A methionine, flanked by an arginine and a serine, lay partway along the β-strand that formed the binding site on a DUF3862 domain-containing protein from Methylobacterium. The starting design against this target was a 71-residue minibinder.

Target sequence: MSNLQYTAALAVLLAFGIVPATASECRATRAAYGALKHGMPYHRVVEILGCPGRTVTRMSIGETRRTTYAWQGTGRYGANLTLSFRNGQLTGKSQLGLN

Starting binder: GKFVTMELPIANLNEAIGAERLLEFFKRLGYRPAIKIIVPNEGKTYRFTSFDDALKLVRKLRAKYEREAAQ

Predicted starting complex, target first:
């Protein structure tokens, strides 16, 4: 009875994916912002920032696709990074309060 | 033609305000829309082919989030 209870408890914990996640929410830095270049594909931006962004807007205007993503920053309260892509390539970057 | 498709997640007041301004902008410019509004807090997705219909929802969500922020 007791060994079966411990085995079932371990199986339940593992099934719920209770594994420590060392990755906290990714935060954009001033240095990473400076490394971003016009024309970069999104996957390169994700490599530099260390995480995907949150989709803010996705639009298609004629044959042009535009996507805007946001990240939290490492700076003071409300620090953030916003990146705009045209057809998968970085065309605009904006930041507020990044360290 | 002069078409726009838009995917607008609206989970908070700032996103509702931004969505309203984008919809008004493209409406004023005379675009023909296909609009998808994702409301994660409700687990719902809404689709519109009219700016006015989408704006009705967005303004309702904005008013809701304004009340929640005041509490």

Every structure here was predicted, and every verdict on binding came from scoring those models, not from measurement.

The site ran from Arg54 to Ile61 of the target. The binder's first strand lay alongside it, with backbone hydrogen bonds from binder Thr5 to target Ser60 and from binder Glu7 to target Arg58. On the same binder strand, Met6, Leu8 and Pro9 rested against the target's Met59, Thr57 and Val56, respectively. Each mutant was made from the best design so far, called the parent, and compared with it.

The mutant Leu8→Phe/Leu22→Met ranked lower than the parent. Binder Leu8 had packed against target Thr57, which Leu22, on the first helix, only grazed. The mutant could not be placed reliably on the target. A phenyl ring or a longer chain may have crowded the threonine, but the two effects could not be separated.

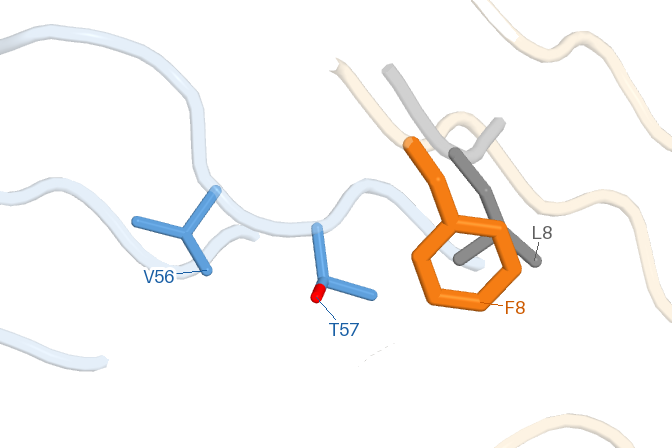
Leu8→Phe beside target Val56 and Thr57, with the old side chain gray, the new one orange and target residues blue. Here and below, any dashes link polar atoms that lie close in one sampled model; some don't hold up in repeat predictions, and the text doesn't count them.

With Glu7→Leu/Phe26→Leu, the modelled interaction got weaker. Binder Glu7 had lain against target Arg58 and formed a salt bridge with it, while Phe26 on the helix covered target Met59 and Ile61. Leucine offered neither the charge of the first nor the broad face of the second, and no convincing complex emerged.

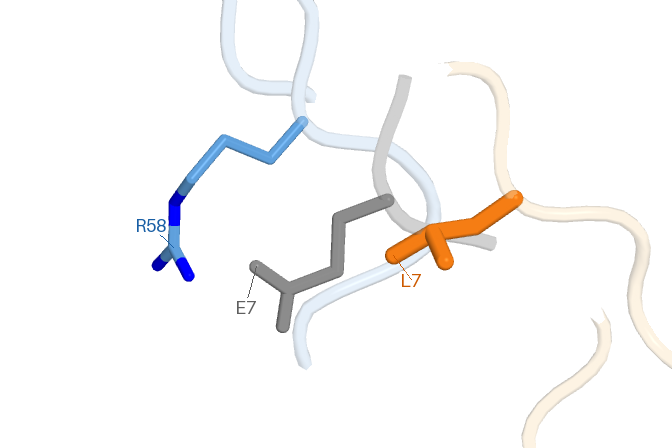
Glu7→Leu near target Arg58, with the mutant laid onto the parent's pose.

Val4→Tyr was inferior by the score. The binder's valine had sat at the fringe of target Ser60 and Ile61. Exchanging a compact, strand-favoring residue for a large ring may have disturbed the pairing there, although the mutant's position was too uncertain to show this.

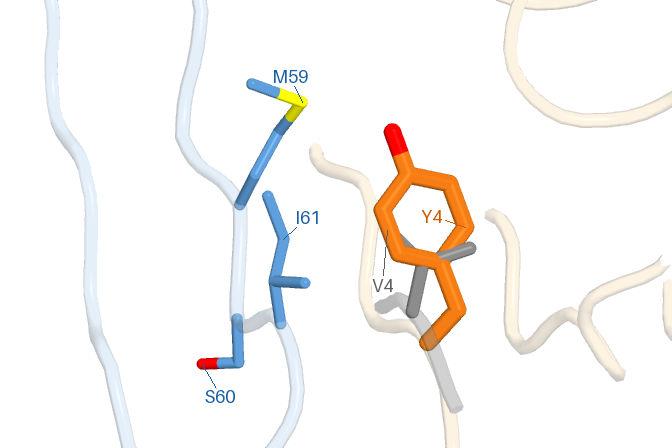
Val4→Tyr near target Met59, Ser60 and Ile61, with the mutant laid onto the parent's pose.

Glu7→Leu/Leu22→Met ranked below the parent. It gave up the carboxylate facing target Arg58 and altered the helix residue near target Thr57, and it found no dependable binding mode. Neither edit had been tested alone, so either could have been responsible.

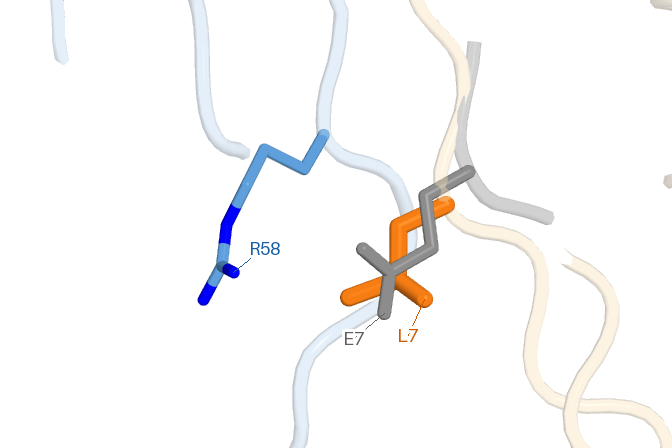
Glu7→Leu beside target Arg58.

The single edit Glu7→Ile weakened the modelled interaction and left the placement uncertain. Isoleucine is normally comfortable in a strand, so the likelier problem was a purely hydrocarbon side chain next to the charged end of target Arg58.

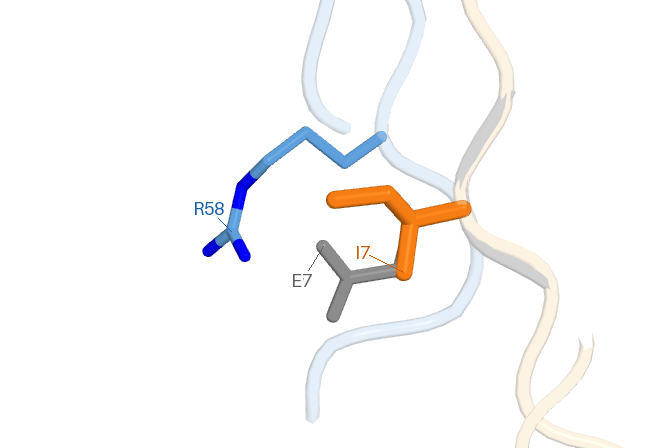
Glu7→Ile near target Arg58, with the mutant laid onto the parent's pose.

Ala11→Arg ranked higher and became the parent. The alanine, in the loop after the binder's first strand, had made no lasting contact. Arginine reached far enough to pack against target Arg54 and hydrogen-bond to the backbone of Thr55, while binder Pro9 shifted from target Val56 to Thr55. The added reach apparently outweighed the cost of bringing two positive charges together.

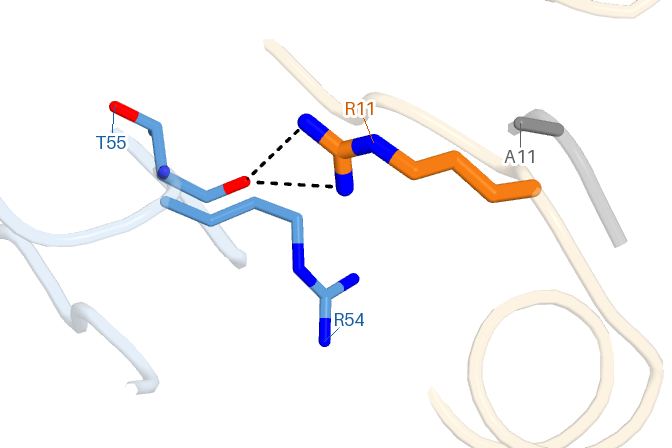
Ala11→Arg with target Arg54 and Thr55.

Phe3→Tyr left the ranking essentially unchanged. Binder Phe3 had only brushed the target from Ser60 to Gly62. Tyrosine made a backbone hydrogen bond with Gly62, but binder Pro9 lost its packing on target Thr55, so gain and loss may have cancelled. Phenylalanine was retained.

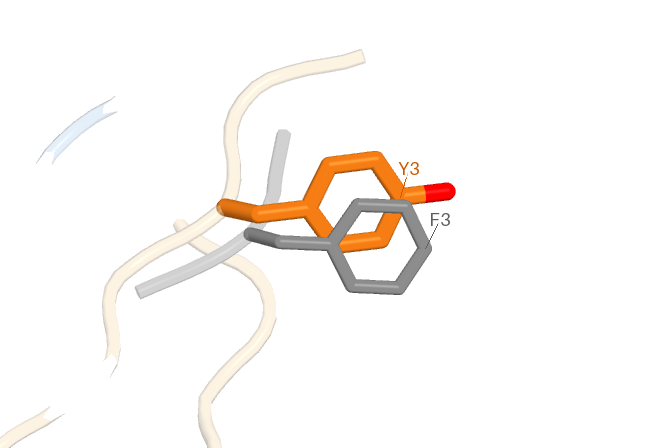
Phe3→Tyr, with no target residue close enough to be drawn.

For Met6→Ile/Glu15→Trp, the score was inferior to the parent's. Isoleucine still touched target Met59, as the binder's methionine had. Tryptophan, on the helix, lay against target Thr55 and Val56 but could not replace the salt bridge from Glu15 to target Arg54, and binder Pro9 slipped off Thr55. The lost charge pair was a plausible cause, though the isoleucine may have contributed.

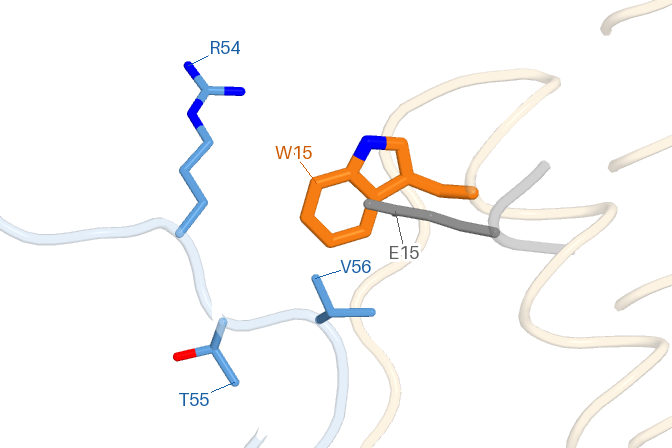
Glu15→Trp with target Arg54, Thr55 and Val56.

Leu22→Glu made the modelled interaction far weaker. In this parent, binder Leu22 packed against both Thr57 and Met59 of the target, whereas the mutant had no credible docked position. Burying a carboxylate against a largely nonpolar patch strips away its water without supplying a counter-charge, which probably explained the size of the drop.

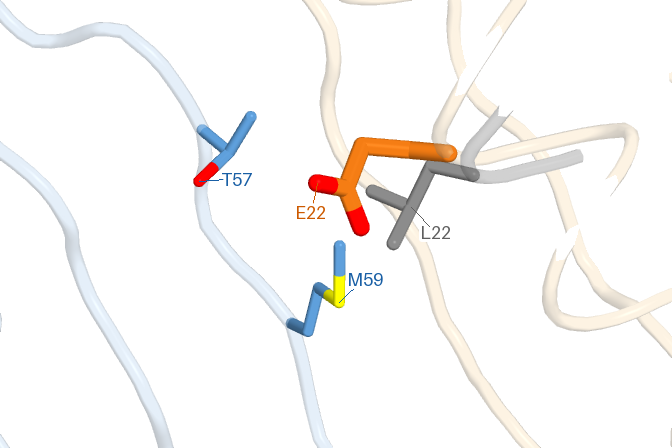
Leu22→Glu with target Thr57 and Met59.

Tyr31→Val ranked lower. From a binder loop, the tyrosine had leaned on target Ile61, and valine made no persistent contact in its place. Nonpolar character alone seemed insufficient without the length to span the gap.

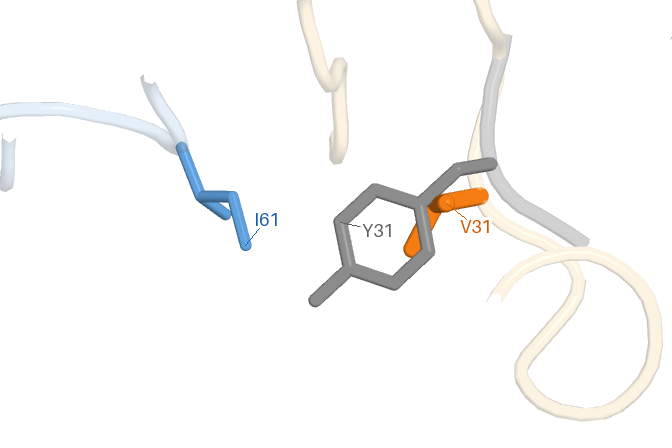
Tyr31→Val near target Ile61.

Glu15→Asp/Phe26→Tyr was superior by the score, and both edits were carried forward. The shorter acid kept the salt bridge to target Arg54, and the hydroxylated ring still covered target Met59 and Ile61. Because the partners stayed the same, the contacts did not explain the gain, and neither edit could be credited alone.

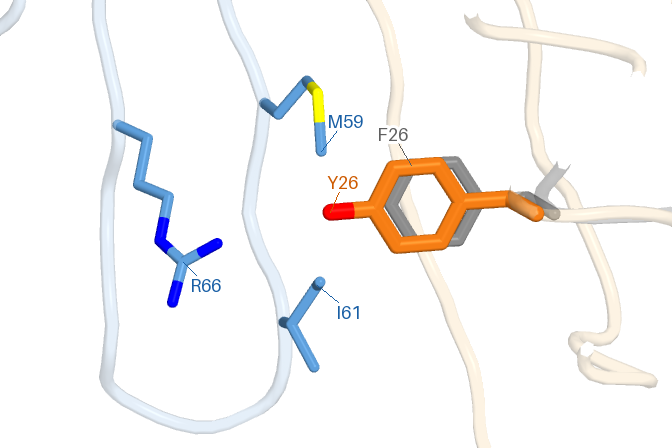
Phe26→Tyr with target Met59, Ile61 and Arg66.

Tyr31→Lys ranked far below the new parent. The binder lost the ring that had rested on target Ile61, and the complex could no longer be modelled with confidence. Lysine had length, but its flexible, charged chain was presumably a poor match for isoleucine. Taken with the valine result, this suggested a need for a large, mostly nonpolar surface.

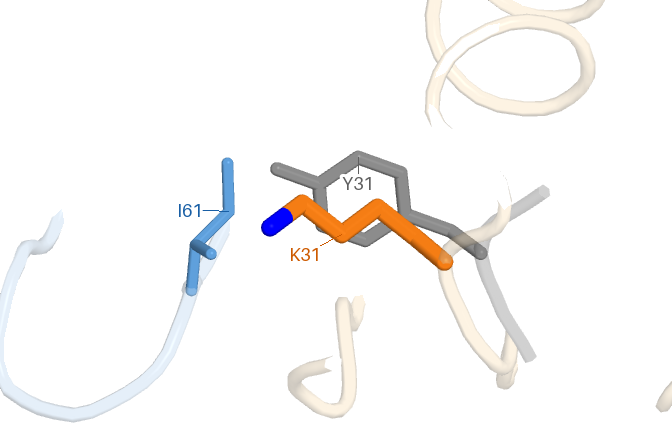
Tyr31→Lys near target Ile61.

With Pro9→His, the modelled interaction became far stronger, and this mutant took over as parent. Binder Pro9 had by then been making only glancing contact with target Thr55 and Val56. Histidine packed against both and formed a backbone hydrogen bond with Val56. Proline has no amide hydrogen to donate and fits poorly into regular strand pairing, so its removal probably let the two strands pair further. The imidazole's packing may have added to the gain.

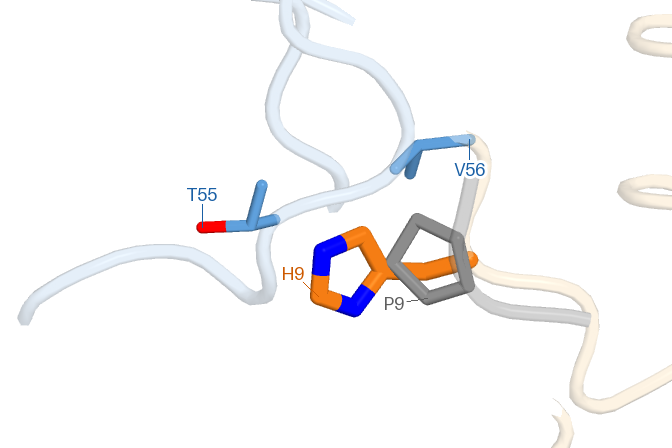
Pro9→His with target Thr55 and Val56.

Phe25→Lys/Arg47→Val scored about level with the parent and was not kept. These positions, on the binder's first helix and third strand, had no regular contact with the target before or after, which fitted their tolerance of such different chemistry.

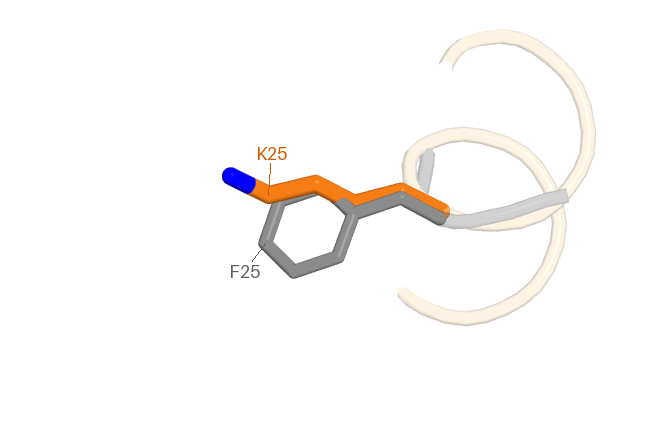
Phe25→Lys, with no target residue near enough to be drawn.

Thr5→Ser/Glu7→Gln made little difference to the ranking, and the parent stood. Both binder positions kept their backbone hydrogen bonds, to target Ser60 and Arg58 respectively, although glutamine lost the salt bridge and the packing with Arg58. The charge pair therefore appeared dispensable in this background. Polarity may have been what leucine and isoleucine lacked at position 7, though they had been tested in an earlier parent with less strand pairing.

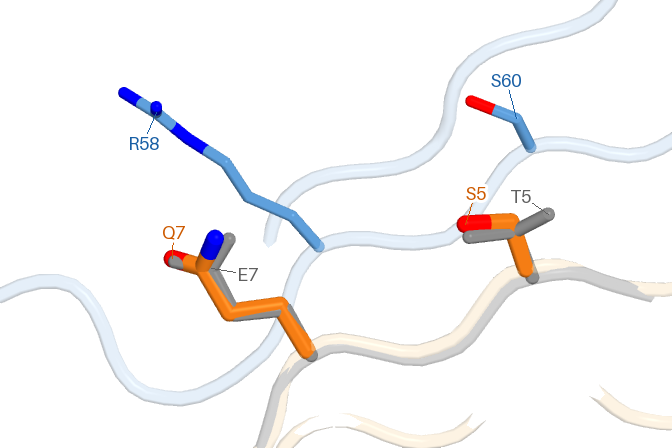
Thr5→Ser and Glu7→Gln with target Ser60 and Arg58.

After Arg11→Gln/Arg62→Lys, the modelled interaction was much the same, so neither edit was adopted. In the parent, binder Arg11 held its positive charge close to target Arg54, while glutamine packed against that residue without the repulsion. Binder position 62, on the second helix, stayed clear of the target. The earlier benefit at position 11 thus seemed to come from a longer polar side chain more than from charge.

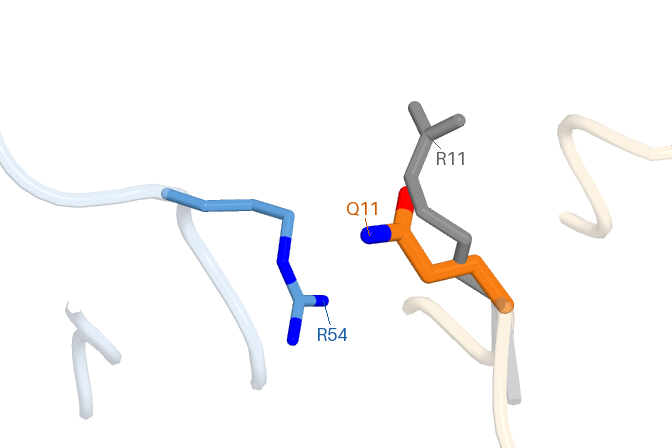
Arg11→Gln with target Arg54.

Asn12→Ser ranked about even with the parent and was set aside. The asparagine in the binder's loop had just skimmed target Arg54, and serine gave up that contact at no evident cost.

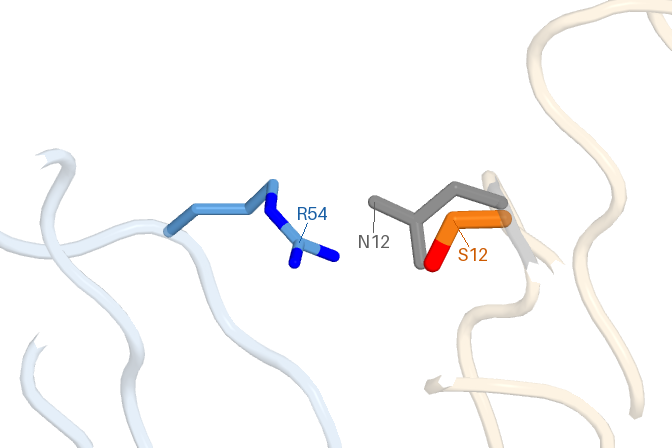
Asn12→Ser near target Arg54.

The best design overall was the one reached with Pro9→His, which also carried Ala11→Arg, Glu15→Asp and Phe26→Tyr. It ranked far higher than the starting design, and its interface was predicted with confidence.

Final binder: GKFVTMELHIRNLNDAIGAERLLEFYKRLGYRPAIKIIVPNEGKTYRFTSFDDALKLVRKLRAKYEREAAQ

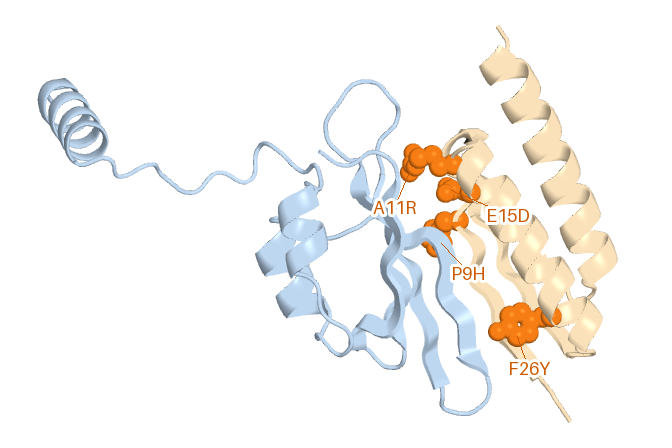
The whole final complex, with the target pale blue, the binder pale orange and the side chains that differ from the start as orange spheres.

The predictions favored a binder that paired along the target strand, with backbone hydrogen bonds from binder positions 5, 7 and 9 to target Ser60, Arg58 and Val56. Histidine served far better than proline at position 9, and position 7 suited glutamate or glutamine. They also favored nonpolar cover for the target's Thr57, Met59 and Ile61, supplied by the binder's Val4, Met6, Leu8 and Leu22 and by aromatic rings at 26 and 31. Near target Arg54, the preferred arrangement was an acid at binder position 15 and a long polar side chain at 11. The models argued against a charge at 22, a small or charged residue at 31, a bulky ring at 4 and a branched hydrocarbon at 7.